# A nanobody against Trichoderma asperellum dynein light chain

An isoleucine on a β-strand marks this site on the dynein light chain of Trichoderma asperellum, a hydrophobic side chain among mostly polar and charged neighbors. A helix borders the strand, and a loop carrying a glutamate leads into it. None of the binders here has been made or assayed, so every structure and every effect on binding is a prediction.

Target sequence: MADRPADAVNVREKLEAQIKSADMTEDMQQECIEVAQEAMSKFTIEKDIAQHIKRTMDERKGPTWHCIVGRNFGSFVTHETKHFIYFYLGHCAILLFKTQ

Starting nanobody (VHH): QVQLQESGGGLVQPGGSLRLSCAASGRTFSYYAMGWFRQAPGKGREFVASITSSGSSTDYTDSVKGRFTISRDNAKNTMYLQMNNLKPEDTATYYCARLSGILLGSRNYEAKHWGQGTQVTVSS

Backbone model:
């Protein structure tokens, strides 16, 4: 296959993920990371990334998901059991959880 | 549920080398930082080395720097500890563990995902 131009770097290269905390099945952990990787390949503004992740999870797993994307934040939330993940993806911290 | 299994321990003379392996089950190994810990008889479990999920960064307790090297192969779901120039004070049961993020007082059930341990004995 031919090599790709510069914008293919953003498409081919997946950002490295590191889970910091999770209460979530392994399959869902993997899905959350993949959804976030796709969002970061499409968007650069943190709120647009968070919106894409939240909407994707609402559609696939039902409401109500919440997502925060940033670099330096504290958080304390209550979540539905087995529906919480906090992970880094490149330089971004991503908090993703479901309520109700 | 992740399962961790150590191997590679044994009896070795001072100055010798061993390579420990930690095989992980499950689909999420590549997303977690991992660590090696050790416990000598009558003592608490102590940190030895850690490695980020991608392997891009490592950390070591001072007494093993320059002698031990942690690494991982995410395609094989395996982490390693190369131990060189072993000393009698390295004698311990060595455990691998999946590290979760942290903070203070966090004791979720990932803290219970330890291997069964492998014995390293350094004796002349």

Numbering runs sequentially along each chain and follows no antibody scheme. The nanobody's CDR1 lies across the target's helix and that isoleucine, Ile19. CDR2 meets target residues Glu16 to Gln18, and CDR3 reaches target Lys20. Each trial mutates the baseline, the best binder so far.

## CDR1 and the flank of CDR3

Trial 1 combines T28H, Y32I and I102Y. The binder's Thr28 rests against target Glu26 and Gln29, its Tyr32 covers target Ile19 and hydrogen-bonds to Gln29, and its Ile102 has no stable partner. The variant scores far below the baseline. It has no reliable pose, perhaps because two CDR1 contact residues change at once.

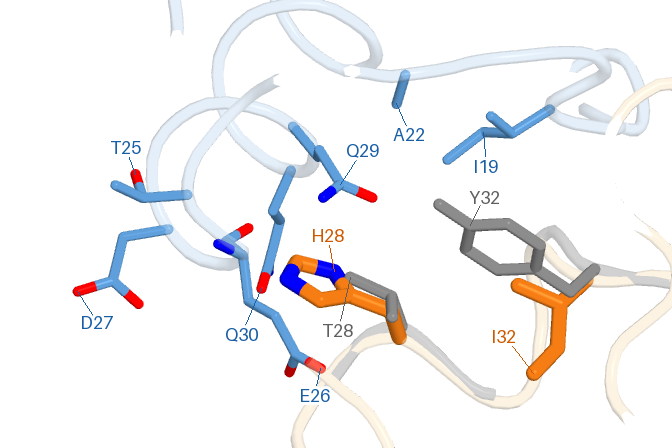
T28H and Y32I are overlaid on the earlier pose near Ile19, Glu26 and Gln29, with old side chains gray, new ones orange and target residues blue. These views use one predicted model apiece and draw its polar contacts as dashes; the description keeps to bonds found in a majority of the models.

Trial 2 makes T52S, S100E and I102E. Thr52 grazes target Gln18, Ser100 grazes target Lys20, and Ile102 makes no steady contact. The set is predicted to be advantageous and becomes the baseline. The new contacts are all faint: Ser52 with target Gln18, Glu100 with Lys20 and Ser21, and Glu102 with Tyr88. Negative charge near the target's lysine may help, but no salt bridge appears and no mutation can be credited alone.

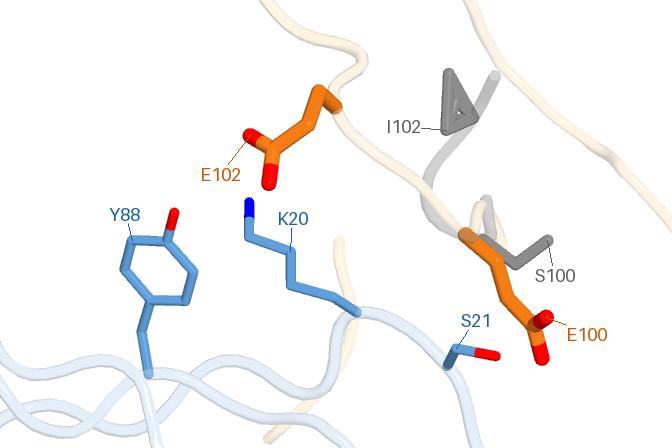
I102E and S100E appear near target Lys20, Ser21 and Tyr88, with the old binder overlaid on the new pose.

## CDR2 and CDR3 along the strand

Trial 3 brings S53L, E100T and E102I. Ser53 hydrogen-bonds to the backbone of target Ala17 and engages Gln18 through both backbone and side chain, while the two glutamates only brush the target. The result falls far below the baseline, with no dependable pose. Leucine cannot supply serine's hydroxyl bonds, a plausible cause, though both acidic side chains also go.

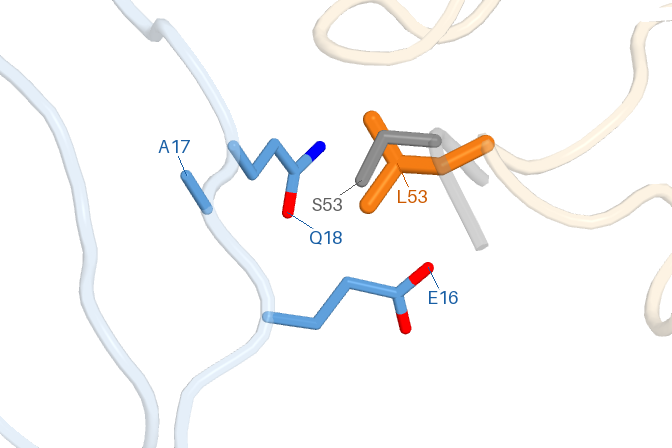
S53L is shown beside target Glu16, Ala17 and Gln18.

In trial 4, G26D, S53T and E100T replace the glycine skimming target Glu26, the serine bonded to Ala17 and Gln18, and the glutamate near Lys20. Together they are predicted to be severely damaging. Thr53 packs against target Gln18 without serine's hydrogen bonds, Thr100 leans on Lys20, and Asp26 presses against the like-charged Glu26. The binder's Arg27 loses its backbone bond to target Glu26, and its Ser54 lets go of Glu16. Charge repulsion and crowding by the extra methyl at 53 could both contribute.

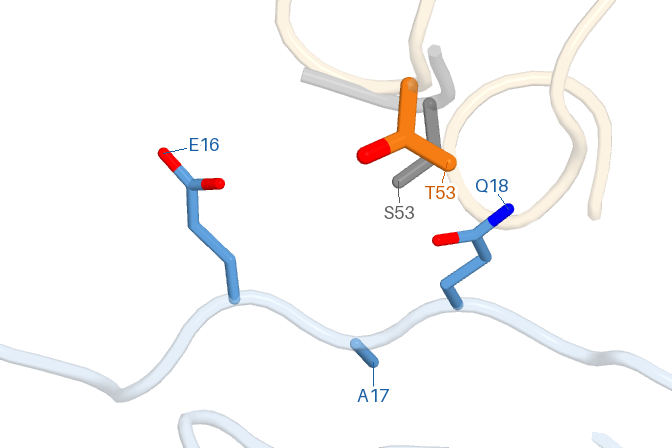
S53T is shown with target Glu16, Ala17 and Gln18.

Trial 5 tests S53H, E100L and G101D. Alongside Ser53 and Glu100 at the strand, Gly101 pairs backbone to backbone with target Lys20. This variant scores far below the baseline. Asp101 keeps that pairing and adds a salt bridge to Lys20, which Leu100 only grazes. His53 bonds to target Glu16 but gives up the bonds to Ala17 and Gln18. The pose shifts, and the Arg27 backbone bond and Ser54 packing disappear. The new polar contacts apparently do not repay the disturbance.

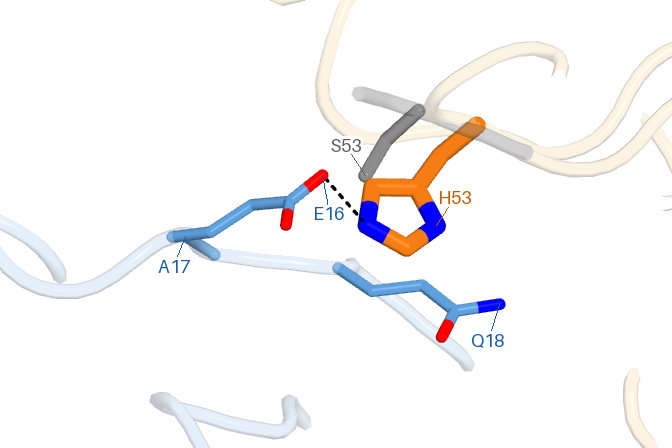
S53H is drawn among target Glu16, Ala17 and Gln18.

## Across the helix and strand

Trial 6 joins T28Y, E100L and G101S. In this baseline Thr28 hydrogen-bonds to target Glu26 and packs against it and Gln29, while Glu100 and Gly101 lie at target Lys20. The combination is predicted to be highly damaging, and no trustworthy pose emerges. A tyrosine ring may fit poorly against the helix, but the CDR3 mutations cloud that reading.

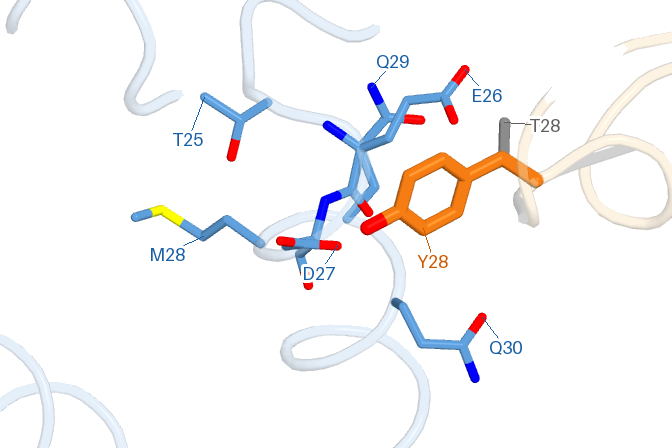
T28Y is overlaid on the earlier pose beside target Glu26, Gln29 and Gln30.

Trial 7 introduces G26T, R27Q and S53K. Gly26 skims target Glu26, and Ser53 holds Ala17 and Gln18. Arg27 forms a salt bridge with target Asp27, bonds through its backbone to Glu26 and lies against Gln30. The variant lands far below the baseline, without a settled pose. Removing the positive charge at 27 and the small hydroxyl at 53 probably undermines both helix and strand contacts.

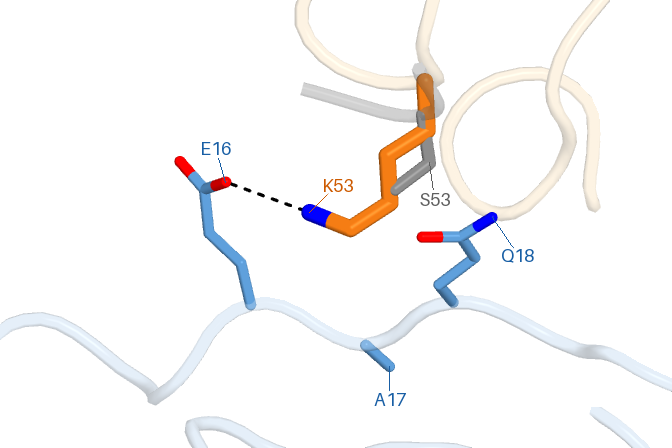
S53K is shown next to target Glu16, Ala17 and Gln18.

Trial 8 makes G26P, Y32D and A33W. Gly26 and Ala33 lightly touch target Glu26 and Gln18 respectively, while Tyr32 spans Ile19 and Gln29. The predicted damage is large, and the pose is uncertain. Aspartate is a poor cover for an isoleucine, although a rigid proline or bulky tryptophan could also distort the loop.

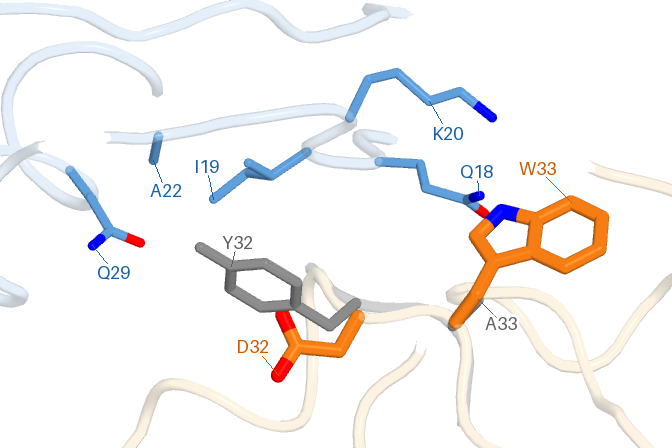
Y32D and A33W are overlaid on the earlier pose near target Gln18, Ile19 and Gln29.

Trial 9 makes Y31N alone. Tyr31 packs against target Ala17, Ile19, Gln30 and Ile33, hydrogen-bonds to Gln30 and pairs its backbone with Ile19. The mutant scores below the baseline. Asn31 keeps the backbone pairing and touches both isoleucines but no longer reaches Ala17 or Gln30. Its polar amide is likely a poor match for these hydrophobic neighbors.

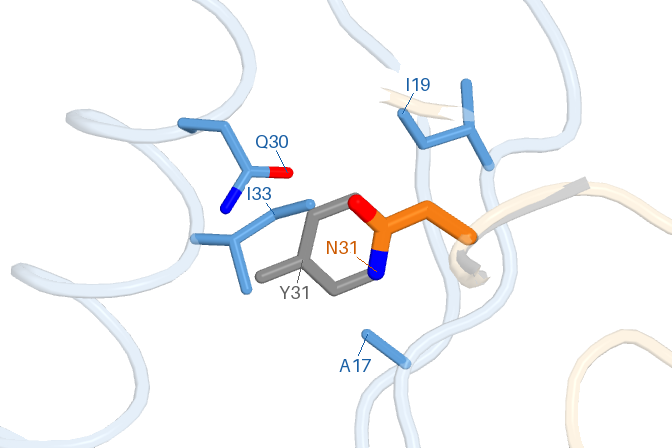
Y31N is shown with target Ala17, Ile19, Gln30 and Ile33.

Trial 10 applies G26L to the glycine at the edge of target Glu26. The mutation is predicted to be tolerated, and the baseline stays. Leu26 makes equally little contact, suggesting that this position has room but little to grip.

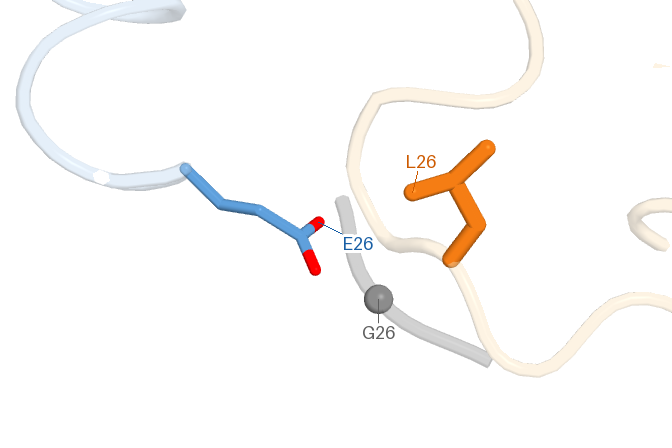
G26L is shown beside target Glu26.

Trial 11 is T28R, replacing the threonine that sits against target Glu26 and Gln29. It scores far below the baseline. No convincing pose remains, despite the nearby target glutamate. Arginine's length or charge may be hard to accommodate so close to the helix.

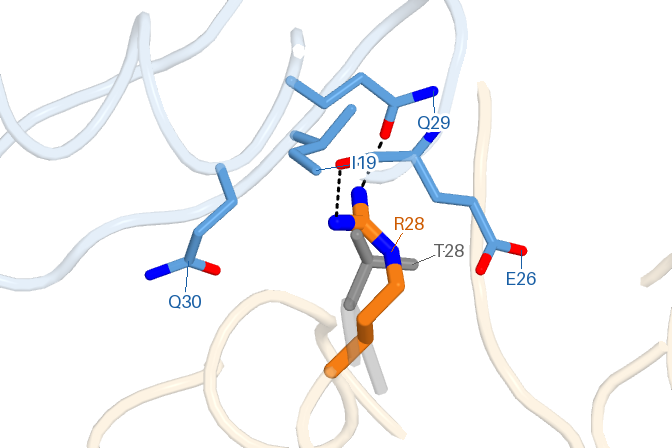
T28R is drawn near target Ile19, Glu26, Gln29 and Gln30.

Trial 12 makes S54T, where serine packs against target Glu16 and hydrogen-bonds to it. The variant scores level with the baseline and is not kept. Thr54 preserves both interactions, so the added methyl seems to fit without contributing.

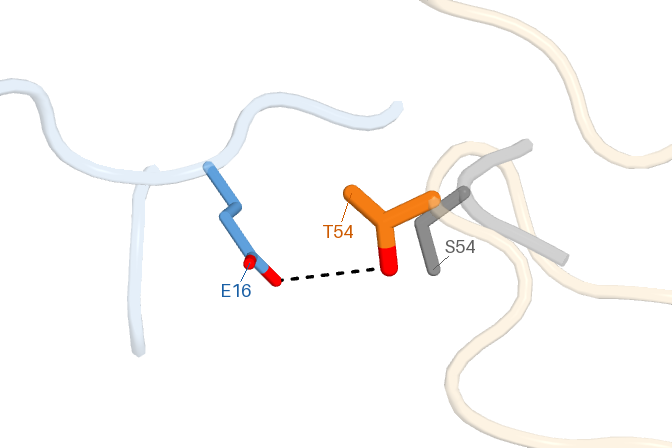
S54T is shown with target Glu16.

Trial 13 makes Y31L, replacing the tyrosine that spans target Ala17, Ile19, Gln30 and Ile33. It scores above the baseline and is carried forward. Leu31 keeps the backbone pairing with Ile19 and packs against Ile19 and Ile33, the same partners asparagine had. Since these similarly sized residues fare so differently, hydrophobic character is the likely explanation. Tyrosine's bond to Gln30 appears dispensable.

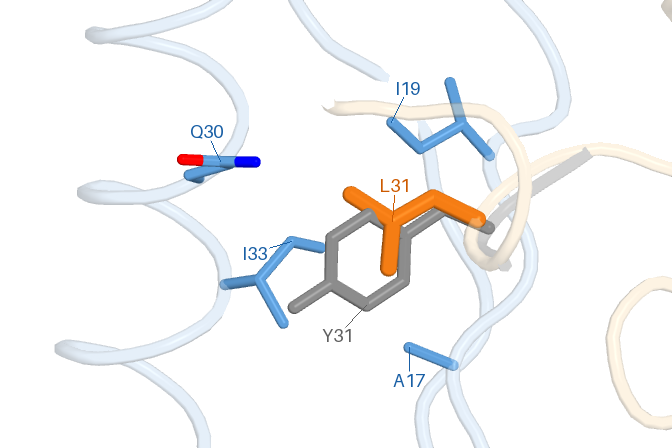
Y31L is drawn among target Ala17, Ile19, Gln30 and Ile33.

## The helix face and surrounding loops

Trial 14 tries T28L at the threonine that bonds to target Glu26 and packs on it and Gln29. The mutation is predicted to be tolerated but is not adopted. Leu28 keeps the packing, while the hydroxyl bond and Arg27's backbone bond to Glu26 are lost. Packing may be enough here.

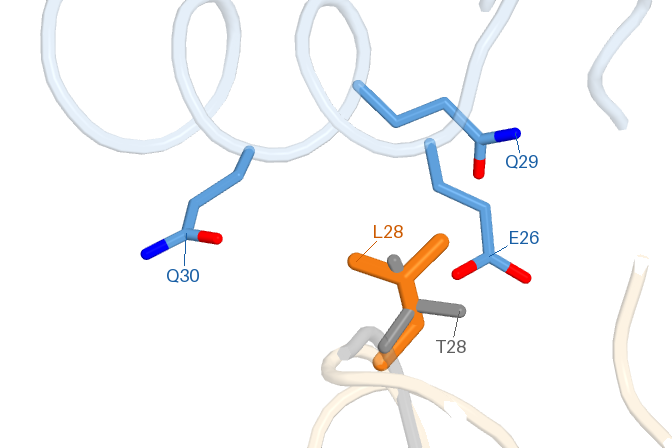
T28L is shown against target Glu26, Gln29 and Gln30.

Trial 15 combines R27K, L104Q and N108D. Arg27 holds target Asp27 by a salt bridge and Glu26 by a backbone bond, while Leu104 and Asn108 have no steady target partners. The set is predicted to be advantageous and becomes the baseline. Lys27 retains both interactions and also packs against target Gln30. Gln104 and Asp108 remain out of steady contact. Lysine may fit better, or a more polar CDR3 may help indirectly, but the trial cannot separate these effects.

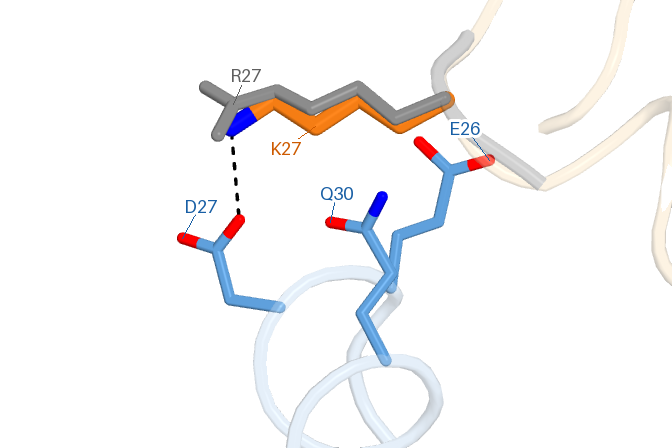
R27K is shown with target Glu26, Asp27 and Gln30.

Trial 16 makes T28S, Y32F and S54G. Thr28, Tyr32 and Ser54 hydrogen-bond to target Glu26, Gln29 and Glu16 respectively, and each also packs against the target. The variant scores far below the baseline and has no credible pose. These modest trims remove the hydroxyls at 32 and 54 and the methyl at 28, and the losses may add up.

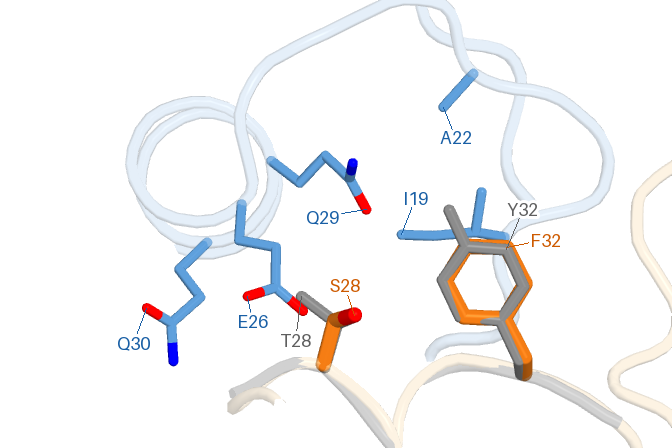
T28S and Y32F are overlaid on the earlier pose near target Ile19, Glu26 and Gln29.

Trial 17 applies G101Y to the glycine whose backbone pairs with target Lys20. It is predicted to be damaging. Tyr101 keeps the pairing and packs against Lys20, and the binder's Gln104 now touches target Phe76. These added contacts do not explain the decline, though the loop may prefer glycine's flexibility.

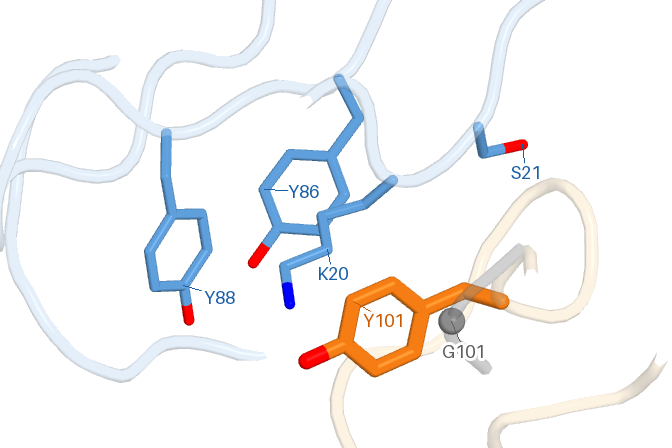
G101Y is drawn near target Lys20, Ser21, Tyr86 and Tyr88.

Trial 18 is S56Q, at a serine hydrogen-bonded to target Glu16. It scores on a par with the baseline, which is retained. Gln56 merely brushes Glu16, Ser53 loses a bond to target Gln18, and Lys27 leaves Gln30. The bond from position 56 therefore seems inessential.

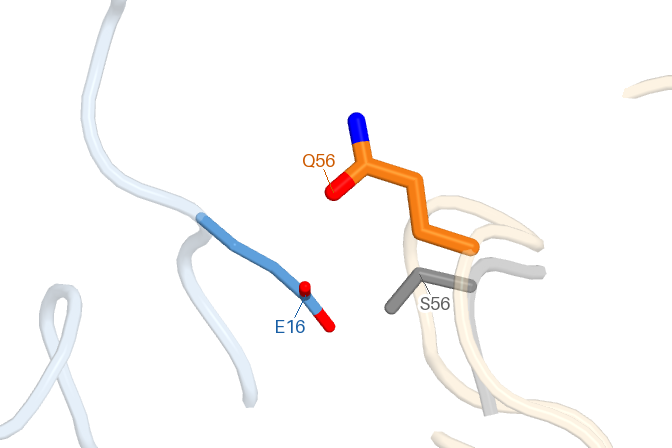
S56Q is shown beside target Glu16.

Trial 19 revisits T28L, now next to Lys27, with threonine still bonded to target Glu26 and packed against it and Gln29. The mutation is again predicted to be tolerated and is not kept. Leu28 holds the packing without the hydrogen bond, and Lys27 loses its backbone bond to Glu26 and its contact with Gln30. Leucine's larger surface may offset these losses.

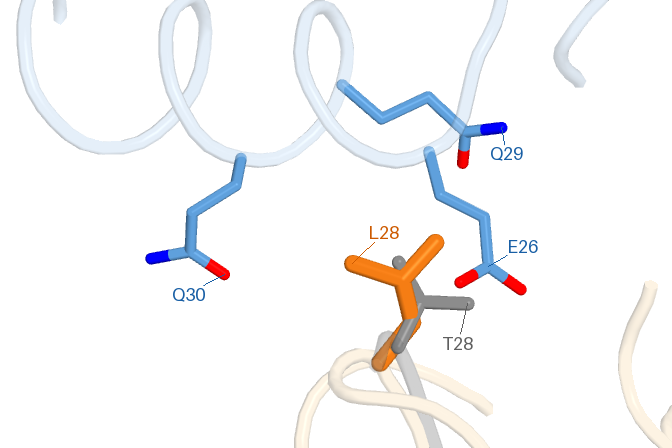
T28L is drawn with target Glu26, Gln29 and Gln30.

## The whole interface

The best design comes from trial 15 and carries R27K, Y31L, T52S, S100E, I102E, L104Q and N108D. It scores far above the starting nanobody, and its interface is predicted with confidence.

Final sequence: QVQLQESGGGLVQPGGSLRLSCAASGKTFSLYAMGWFRQAPGKGREFVASISSSGSSTDYTDSVKGRFTISRDNAKNTMYLQMNNLKPEDTATYYCARLEGELQGSRDYEAKHWGQGTQVTVSS

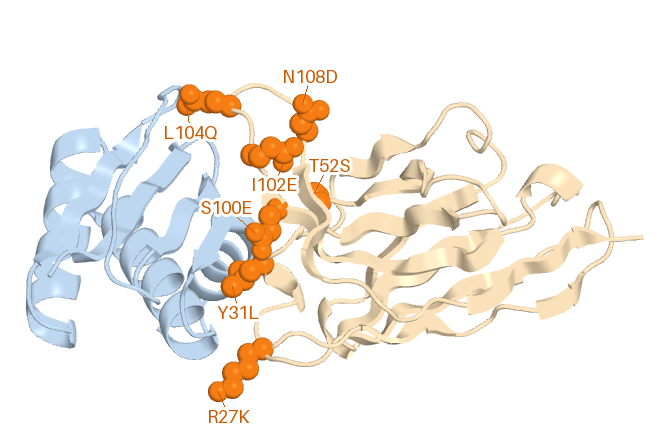
The final complex has the target in pale blue, the binder in pale orange and side chains that differ from the start as orange spheres.

The predictions favor an aliphatic residue at binder position 31, with leucine packing against target Ile19 and Ile33. Backbone pairing holds the strand, from position 31 to target Ile19 and from position 101 to Lys20, where glycine is preferred. Along the helix, they favor lysine or arginine at 27 facing target Asp27, threonine or leucine at 28, and tyrosine at 32 bridging Ile19 and Gln29. In CDR2, they favor serine at 53 for target Ala17 and Gln18, and serine or threonine at 54 for Glu16. The support for positions 27, 32 and 53, and for a more acidic, polar CDR3, comes only from combined mutations.

The clearest things to avoid are arginine at 28, asparagine at 31 and tyrosine at 101. Larger residues at 53, an acid at 26 facing target Glu26, and trimming several polar contact residues at once are also suspect. On this target, suitable side-chain chemistry is predicted to matter more than extra contacts.